# An antibody Fv against a thiamine phosphate synthase/TenI domain

The starting design is an antibody Fv modelled against a thiamine phosphate synthase/TenI domain-containing protein from Alphaproteobacteria, with both its heavy chain (HC) and light chain (LC) touching the target.

Target sequence: MKRNLTEISKELNRQSGFEGKASVIFITDRHAQPYPENIVSELPVGSMVIMRDYDDENRAELGRALGYICKARNLKFIVAGDYTLCLMLEADGIHLPETMMDQARDIRDERPDYFITAAAHDEKAIKKATELGIDALLVGPVFPTKSHPETFNDPDSVIGPERFKKICHKYQIPIYALGGVNSQSINEITNSGAAGIAAIRGL

Starting design: VH: EVKLVESGGDLVKPGGSLKLSCAASGFTFSESRMSWVRQTPDKRLEWVATINRRGTTIYYPDSVKGRFTISRDNAKNTLYLQIDSLKSEDTAIYFCARFDLVYMSAYWGQGTSVTVSS VL: DIVMTQSPATLSVTPGDRVSLSCRASQTIYSIAHWYQQKSHESPRLLIKFTDTPESGIPSRFSGSGSGSDFTLSINSVEPEDVGVYYCQNIDISSYTFGGGTKLEIK

Predicted structure:
């Protein structure tokens, strides 16, 4: 029997030594998943939800709905890119786009309790995020992904499973694999040291 | 009761410099992020600087970067604004302000007047 | 960077009129506005926070609303003491941008 993506990610998490952290991160993108509420309602307990949807005119209302579900289901609710919206929605933390990385220490100082995540696409960004005291990193793209079609034709545009594994062993921070992770590709990053996966699709 | 008292506004020539001060009382100044906001003669409000409680992170809009320097002295409960290379468009009433992001409260001083004229 | 655009620039009304003041943020990510009233020779006063929440002590005739990056301050029956300039503001940790203001005056 083939295990589903969340079951395999739980095994990754257990292998990593980060068992106290989420094994699955769901990232919202209503162009790819128009009804994120349905996904969040079925995520494993202890999963993390990052609401991105930067250009959604109803972003605050979406956040209210997702925040309510996350609280009811004991999921960690993270808002991307808007600190004041995090405060209004009583989020558990913030996800920092690359343009907000210079705010990380100020946000930590204001909210010692926040869970702060960031995305990183190369080792320079990973190193900077580690120095800023970010709680978890989303590293990718690990595999070719429809979100970035150029990754199917340019092997230098993806990190790949071997380099991803080296990154996870080098840094002492929870790292989540992002980009092209599905029930087949996840098997290439077992025993990688990753805390789990982050996904827009396939959950 | 929160009180913010600005001082140091003056008539200055273009190209000159000026240092504004804001004396704070009625709250724990060392735990508060602080801002400067100016009001130009046409009654526009313009945010010009914000500093975190420790003075380690500072934000400016692009319009004043490189000329304005916000600083604080937590031992003296005082906020400062250094304005260099003064231009006529810097003519304004300068307010010391406290914006509390968690509960969203806003406290303003009475302002100090800066006039840049030859 | 963010721009907060207010309209109209001036609003002339009769006491008892219902009025609406508009504010728009330049990008939809900026989905929250705060509203201030400034009377002549006074510092600004916070009226509405987080788009729709009245500050303590604000008369019930003032209300706020918003959808996406569009925000409205409403006064359901203008009184003579409401004369002044009204500002919207977006606040984030790194940016504290005001709109250009709407002057409210009595005919």
């Amino acid at each position: 029997m083939k295990r589903n993506l969340t079951e395999i990610s739980k095994e990754l998490n257990r292998q990593s030594g980060f068992e106290g952290k989420a094994s699955v991160i769901f990232i919202t993108d209503r162009h790819a998943q128009p009804y994120p509420e349905n996904i969040v309602s079925e995520l494993p307990v202890g999963s993390m939800v990052i609401m991105r949807d930067y250009d959604d005119e109803n972003r605050a209302e979406l956040g209210r709905a997702l925040g309510y579900i996350c609280k009811a289901r004991n999921l960690k609710f993270i808002v991307a890119g808007d600190y004041t919206l995090c405060l209004m929605l009583e989020a558990d933390g913030i996800h920092l786009p690359e343009t907000m990385m210079d705010q990380a220490r100020d946000i930590r100082d204001e909210r010692p309790d926040y869970f702060i995540t960031a995305a990183a696409h190369d080792e320079k960004a990973i190193k900077k995020a580690t120095e800023l005291g970010i709680d978890a990193l989303l590293v990718g793209p690990v595999f070719p992904t429809k979100s970035h079609p150029e990754t199917f034709n340019d092997p230098d545009s993806v990190i790949g499973p071997e380099r991803f594994k080296k990154i996870c062993h080098k840094y002492q921070i929870p790292i989540y694999a992002l980009g092209g992770v599905n029930s087949q590709s996840i098997n290439e990053i077992t025993n990688s040291g990753a805390a789990g996966i982050a996904a827009i699709r396939g959950l | 009761e929160v009180k913010l008292v600005e001082s140091g506004g003056d008539l200055v020539k273009p190209g000159g410099s000026l240092k504004l001060s804001c004396a704070a009382s009625g709250f724990t100044f060392s735990e508060s992020r602080m801002s400067w906001v100016r009001q130009t003669p046409d009654k526009r409000l313009e945010w010009v600087a914000t500093i975190n409680r420790r003075g380690t992170t500072i934000y400016y809009p692009d319009s004043v970067k490189g000329r304005f320097t916000i600083s604080r002295d937590n031992a003296k409960n005082t906020l400062y604004l250094q304005i260099d290379s003064l231009k006529s468009e810097d003519t304004a009433i300068y307010f010391c302000a406290r914006f509390d992001l968690v509960y969203m409260s806003a406290y303003w001083g009475q302002g100090t007047s800066v006039t840049v004229s030859s | 960077d963010i721009v907060m655009t207010q309209s109209p620039a001036t609003l002339s009304v009769t006491p008892g009129d219902r009025v609406s003041l508009s504010c728009r943020a330049s990008q939809t990510i900026y989905s929250i506005a705060h509203w201030y009233q400034q009377k002549s020779h006074e510092s600004p006063r916070l009226l509405i926070k987080f788009t729709d929440t009245p500050e303590s002590g604000i008369p019930s005739r003032f209300s706020g609303s918003g959808s996406g990056s569009d925000f409205t301050l409403s006064i359901n029956s203008v009184e003579p003491e409401d004369v002044g300039v009204y500002y919207c503001q977006n606040i984030d940790i790194s940016s504290y941008t005001f709109g250009g203001g709407t002057k409210l005056e009595i005919k």

Numbering runs sequentially along each chain, not by an antibody scheme. Binder residues are marked HC or LC, and unmarked residues are the target's.

HC Arg33, HC Arg53 and HC Arg54 form salt bridges with an acidic helix carrying Asp106, Asp109 and Glu110. The LC covers the helix from Tyr83 to Met88 and reaches the loop at Tyr54, while LC Ile93 touches both helices. Every structure here, and every verdict on whether a swap helps or hurts binding, comes from computation rather than measurement. Each design is compared with the best so far, the incumbent.

## The acidic helix and its neighbours

HC Thr57, in CDR-H2, rests against Asp106. Is the design with HC Thr57Gln predicted to bind more weakly or more strongly?

Far more weakly. No reliable pose emerges, so the new contacts are unknown. Glutamine may be too long for a spot so close to the helix.

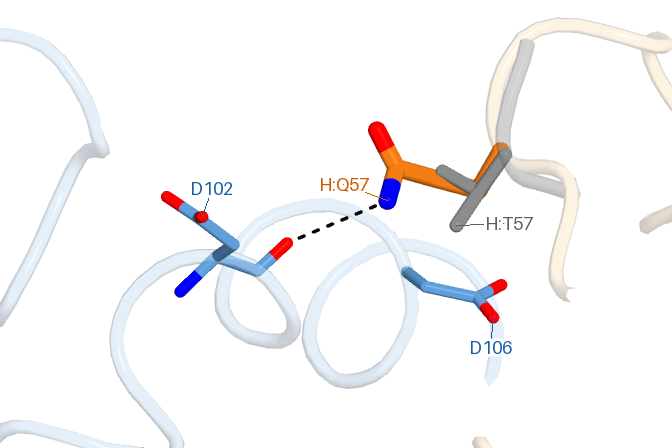
HC Thr57Gln near target Asp102 and Asp106, with the old side chain in gray, the new one in orange and target residues in blue. These views use one predicted model apiece and draw its polar contacts as dashes; some don't hold up in repeat predictions, and the text doesn't count them.

HC Asn52 hydrogen-bonds to Asp106, and LC Ile93 packs against Tyr83, Gln103, Asp106 and Ile107. Following HC Asn52Ser/LC Ile93Trp, how does predicted binding compare with the incumbent's?

It is much worse, and the complex cannot be placed with confidence. Tryptophan could crowd the space between the helices, and serine could fall short of Asp106, but the effects cannot be separated.

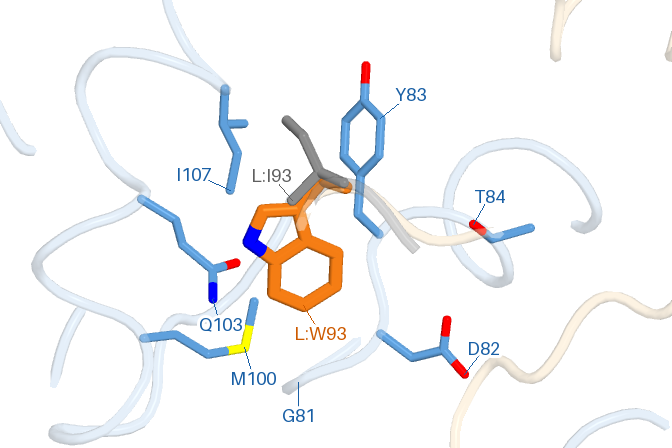
LC Ile93Trp, laid onto the incumbent's pose, among target residues including Tyr83, Gln103 and Ile107.

HC Tyr59 lies against Gln103 and Asp106 and hydrogen-bonds to the latter. Does HC Tyr59Lys favour or disfavour binding in the model?

It strongly disfavours it, leaving no trustworthy pose. Lysine might seem a natural partner for aspartate, but a flexible charged chain probably cannot replace a rigid ring and its well-placed hydroxyl.

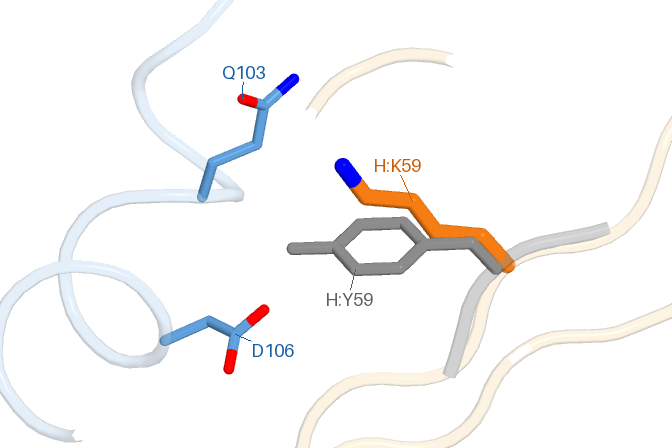
HC Tyr59Lys, laid onto the incumbent's pose, beside target Gln103 and Asp106.

HC Arg54 packs against Asp109 and forms a salt bridge with it, while the backbone of LC Ile91 hydrogen-bonds to Thr84. Is predicted binding weaker or stronger with HC Arg54Ile/LC Ile91Glu?

Much weaker, with no dependable pose. One swap removes a positive charge and the other adds a negative one, so either or both could suit this acidic site poorly.

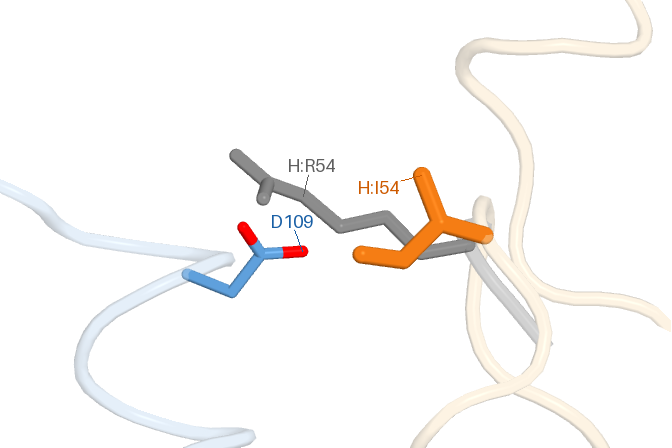
HC Arg54Ile, laid onto the incumbent's pose, beside target Asp109.

## CDR-L1 and the Tyr54 loop

LC Ile29 packs against Tyr54. After LC Ile29Val, how does the design compare in predicted binding?

It is comparable, and the incumbent stays. The valine touches Tyr54 and Asp55, and LC Tyr30 gains contact with Ala60. These gains may be offset by the loss of backbone hydrogen bonds to Glu57 and Tyr83 and of LC Ser94's packing on Gln103.

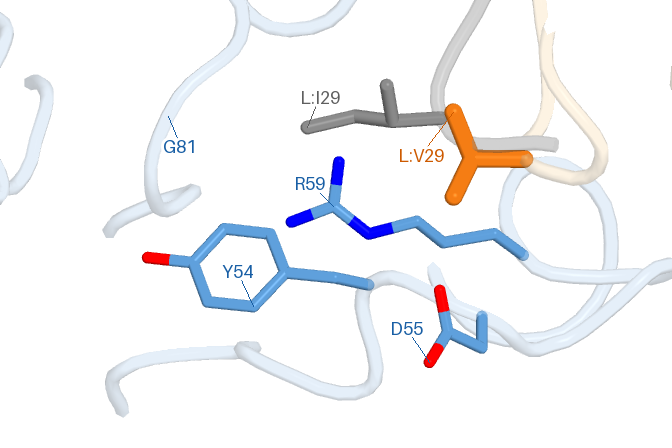
LC Ile29Val with target Tyr54, Asp55, Arg59 and Gly81.

At the same position against Tyr54, does LC Ile29Asn favour or disfavour computed binding?

It favours it, and this design becomes the incumbent. Asparagine touches Tyr54 just as isoleucine does, so the contacts do not explain the gain. A polar side chain may simply suit these largely polar surroundings better.

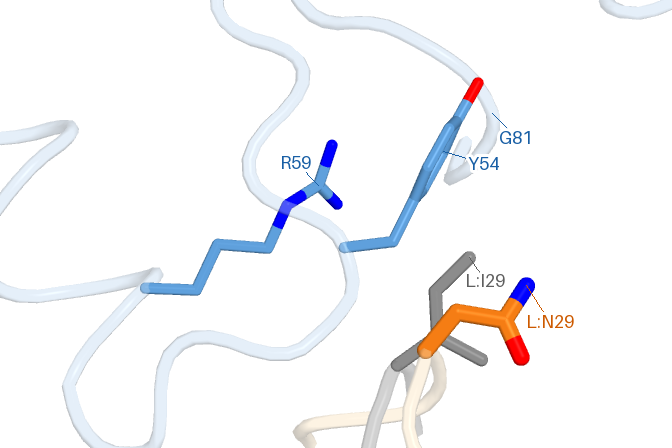
LC Ile29Asn with target Tyr54, Arg59 and Gly81.

## Across the two helices

HC Arg33 forms salt bridges with Asp106 and Glu110, and HC Tyr59 packs on and hydrogen-bonds to Asp106. Should HC Arg33Tyr/HC Tyr59Lys make binding weaker or stronger?

Far weaker, by prediction, and the pose is uncertain. Giving up the salt bridges is plausibly costly, but HC Tyr59Lys has already caused such a drop alone, so this says little about HC Arg33.

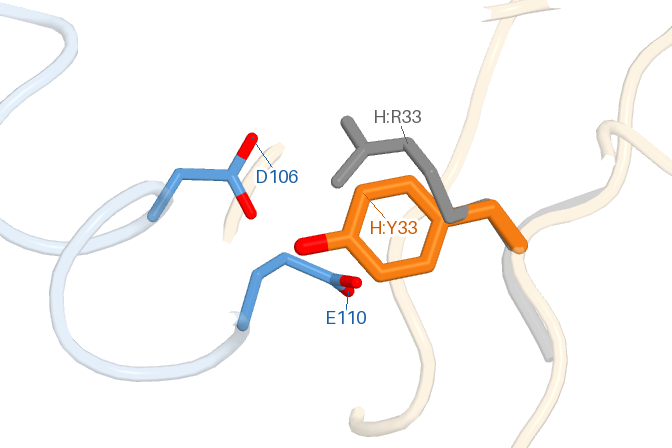
HC Arg33Tyr, laid onto the incumbent's pose, beside target Asp106 and Glu110.

LC Ile32 packs against Thr84, Leu85 and Met88. LC Asp92 hydrogen-bonds to the Tyr83 backbone but sits near the like-charged Asp82. Following LC Ile32Val/LC Asp92Ser, how does predicted binding compare?

It is better, and both swaps are carried forward. Valine keeps the same partners, while serine only grazes Thr84. The Tyr83 hydrogen bond goes, as does one from HC Arg53 to the Asp109 backbone. Relief of repulsion with Asp82 is a plausible reason for the gain, though neither swap is tested alone.

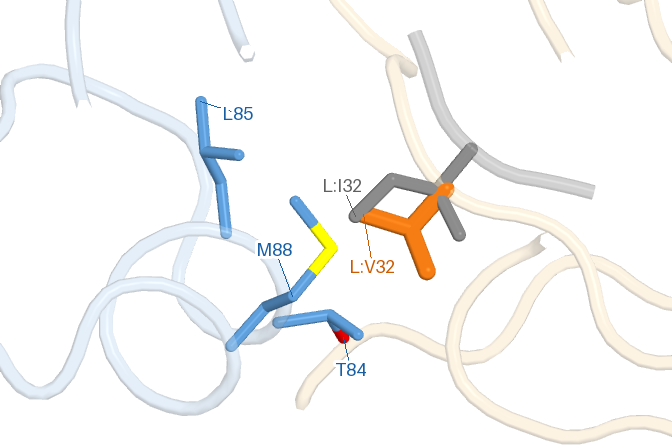
LC Ile32Val against target Thr84, Leu85 and Met88.

HC Asn52 now only brushes Asp106 and Asp109, and LC Phe50 lies on Thr84, Leu87 and Met88. Does HC Asn52Pro/LC Phe50Trp favour or disfavour predicted binding?

Neither, it seems, and the pair is not kept. The pose shifts, with proline packing on Asp106 and tryptophan on Met88 alone. HC Arg53 trades its salt bridge with Asp109 for one with Glu110, and other packing contacts come and go, apparently cancelling out.

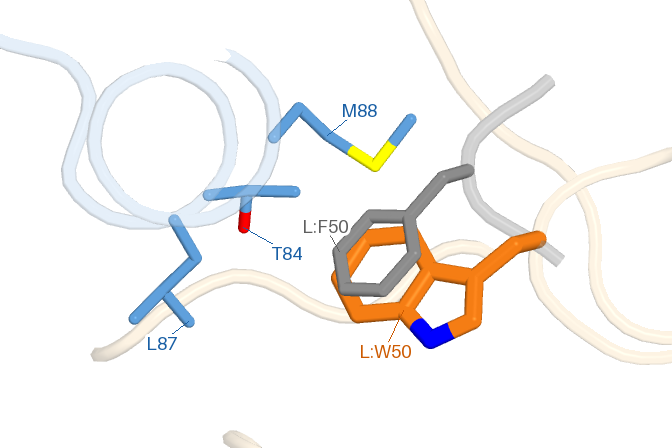
LC Phe50Trp with target Thr84, Leu87 and Met88.

HC Leu101, in CDR-H3, packs against Tyr83. Weaker or stronger in the model: the design with HC Leu101Phe?

Neither, so leucine stays. The ring keeps Tyr83 and also reaches Leu87, suggesting that there is room for a larger hydrophobic group but little reward.

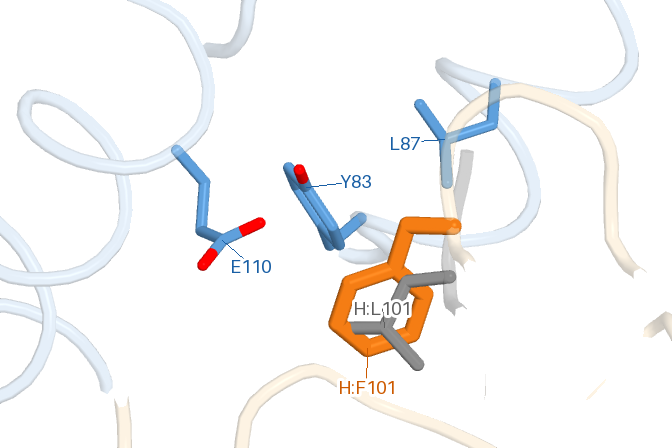
HC Leu101Phe with target Tyr83, Leu87 and Glu110.

LC Ile93 still packs against Tyr83, Gln103, Asp106 and Ile107. With LC Ile93Lys, how does the design compare with the incumbent?

It is predicted to bind far worse. Lysine keeps those neighbours and adds salt bridges to Asp106 and Glu110, but the pose moves, and HC Arg33 and HC Tyr59 lose their packing on Glu110 and Asp106 respectively. Burying a charge in a partly hydrophobic niche probably costs more than the salt bridges return.

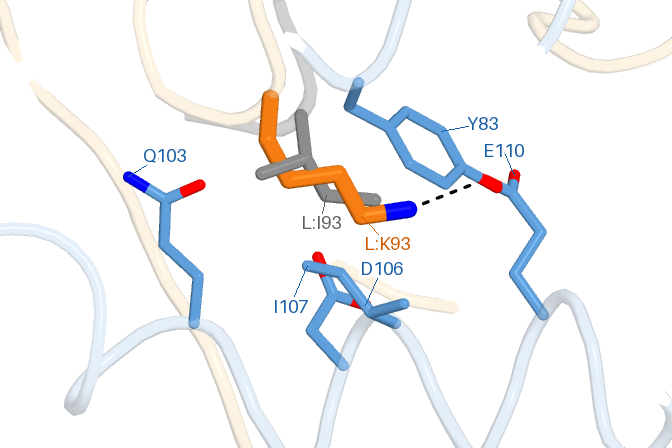
LC Ile93Lys among target Tyr83, Gln103, Asp106, Ile107 and Glu110.

HC Val102 makes only glancing contact with Leu87 and Arg111. Does HC Val102Ala favour or disfavour modelled binding?

Neither appreciably, and the incumbent stands. Alanine just brushes Leu87, and elsewhere LC Asp52 loses its salt bridge with Arg64. The valine seems to contribute little at this stage.

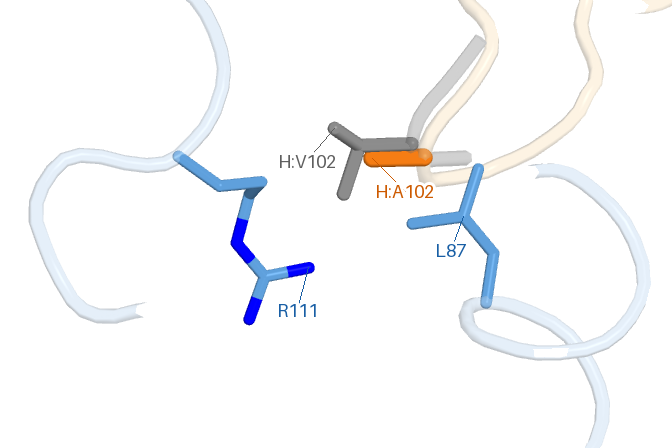
HC Val102Ala near target Leu87 and Arg111.

## The LC's polar contacts

The backbone of LC Ser31 hydrogen-bonds to Asp82. Is the design with LC Ser31Asp expected to bind more weakly or more strongly?

More weakly. Aspartate keeps that bond and gains a salt bridge with Arg59, while LC Thr28 picks up Asp55. However, the new carboxylate lies close to Asp82, and repulsion probably outweighs the gains.

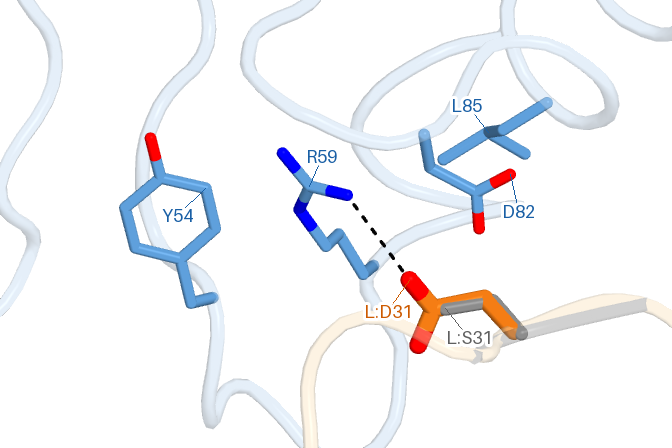
LC Ser31Asp with target Tyr54, Arg59, Asp82 and Leu85.

LC Asp52, in CDR-L2, forms a salt bridge with Arg64. Following LC Asp52Gln, how does computed binding compare?

It is about level, and aspartate is retained. Glutamine hardly reaches Arg64, so the salt bridge appears dispensable, perhaps because water competes for both charges.

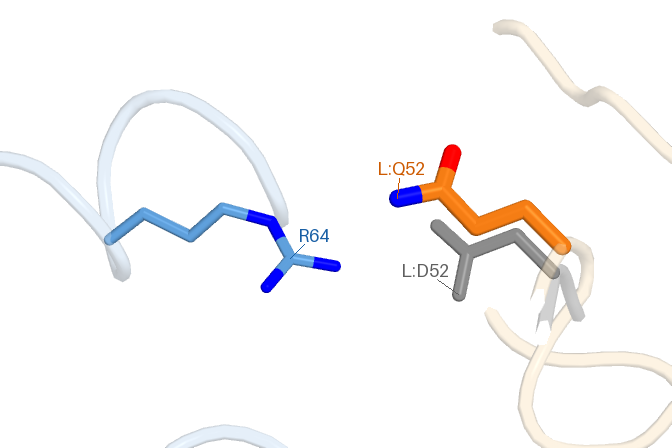
LC Asp52Gln near target Arg64.

LC Ile91, in CDR-L3, hydrogen-bonds to Thr84 through its backbone. Does LC Ile91Ser favour or disfavour predicted binding?

It favours it, giving a new incumbent. Serine keeps the backbone bond and adds a side-chain hydrogen bond to Thr84, while HC Val102 settles against Arg111. A small, uncharged hydroxyl seems well matched to the threonine.

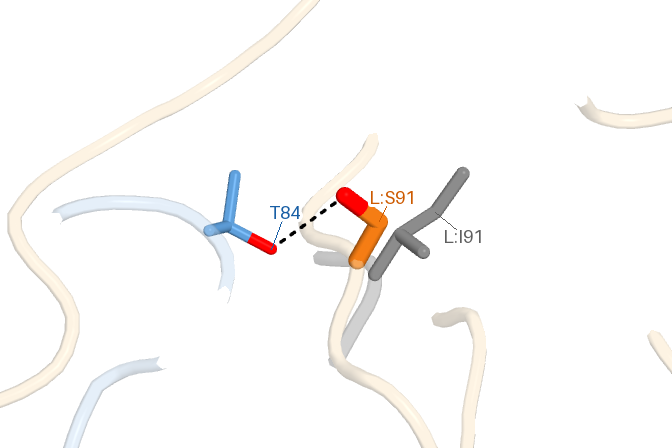
LC Ile91Ser beside target Thr84.

## Around Gln103 and Asp106

HC Tyr59 hydrogen-bonds to Asp106 in this incumbent too. Is predicted binding weaker or stronger with HC Tyr59Ala?

Weaker. Alanine makes no lasting contact, LC Ile93 and LC Ser94 both lose hold of Gln103, and HC Val102 leaves Arg111. Together with the lysine result, this suggests that tyrosine both engages Asp106 and steadies its neighbours.

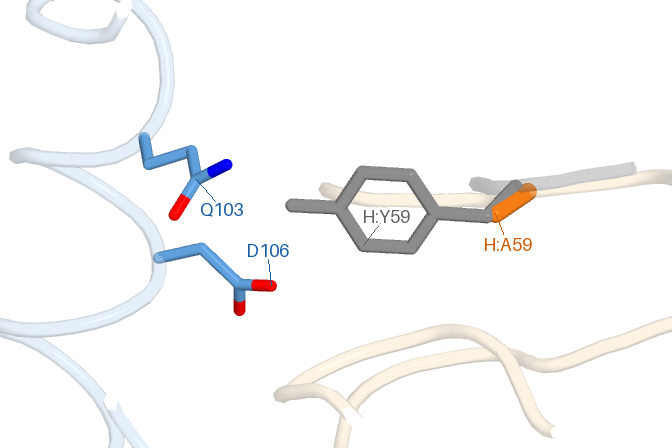
HC Tyr59Ala near target Gln103 and Asp106.

HC Thr57 rests on Asp106, and LC Ser94 hydrogen-bonds to Gln103. After HC Thr57Ser/LC Ser94Thr, how does the design compare with the incumbent?

It is predicted to bind comparably and is not adopted. Serine still packs on Asp106, threonine packs on Gln103 without the hydrogen bond, and HC Asn52 regains its bond to Asp106. These conservative swaps appear to trade one small contact for another.

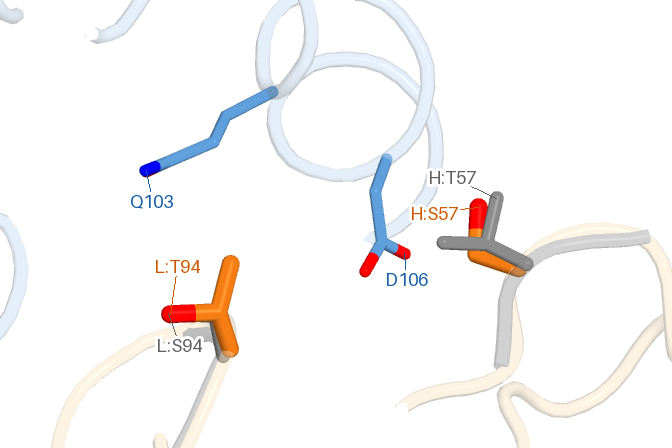
HC Thr57Ser/LC Ser94Thr with target Gln103 and Asp106.

## What the target wants

The best design carries LC Ile29Asn/LC Ile32Val/LC Ile91Ser/LC Asp92Ser and an unchanged HC. It is predicted to bind far better than the start, with a confidently modelled interface.

Final design: VH: EVKLVESGGDLVKPGGSLKLSCAASGFTFSESRMSWVRQTPDKRLEWVATINRRGTTIYYPDSVKGRFTISRDNAKNTLYLQIDSLKSEDTAIYFCARFDLVYMSAYWGQGTSVTVSS VL: DIVMTQSPATLSVTPGDRVSLSCRASQTNYSVAHWYQQKSHESPRLLIKFTDTPESGIPSRFSGSGSGSDFTLSINSVEPEDVGVYYCQNSSISSYTFGGGTKLEIK

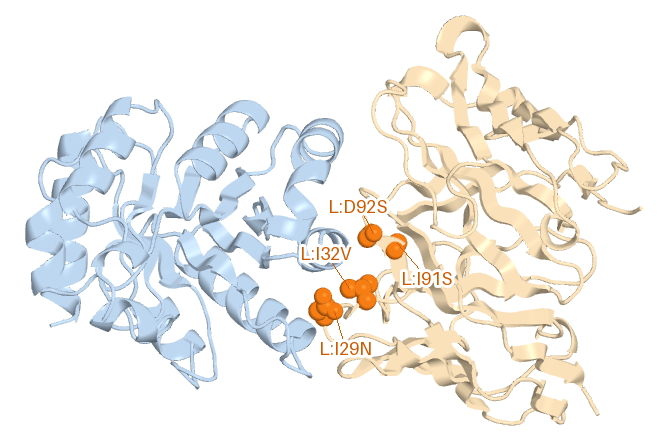
The whole final complex, with the target in pale blue, the binder in pale orange and side chains that differ from the start as orange spheres.

Along the acidic helix, the predictions favour tyrosine at HC 59 and a small side chain at HC 57, both facing Asp106. Arginines at HC 33, HC 53 and HC 54 supply salt bridges to Asp106, Asp109 and Glu110, although none is tested alone. Between the helices, isoleucine suits LC 93.

On the helix from Tyr83 to Met88, the favoured design places hydrophobic side chains at LC 32, LC 50 and HC 101, with a serine at LC 91 bonding to Thr84. Nearby, it has neutral polar residues at LC 29, LC 31 and LC 92.

The predictions argue against negative charge near Asp82, a long side chain at HC 57, and lysine at HC 59 or LC 93. Larger aromatics at LC 50 and HC 101 bring no evident gain, and a new salt bridge is no assurance of better predicted binding when it comes with a buried charge or a like-charged neighbour.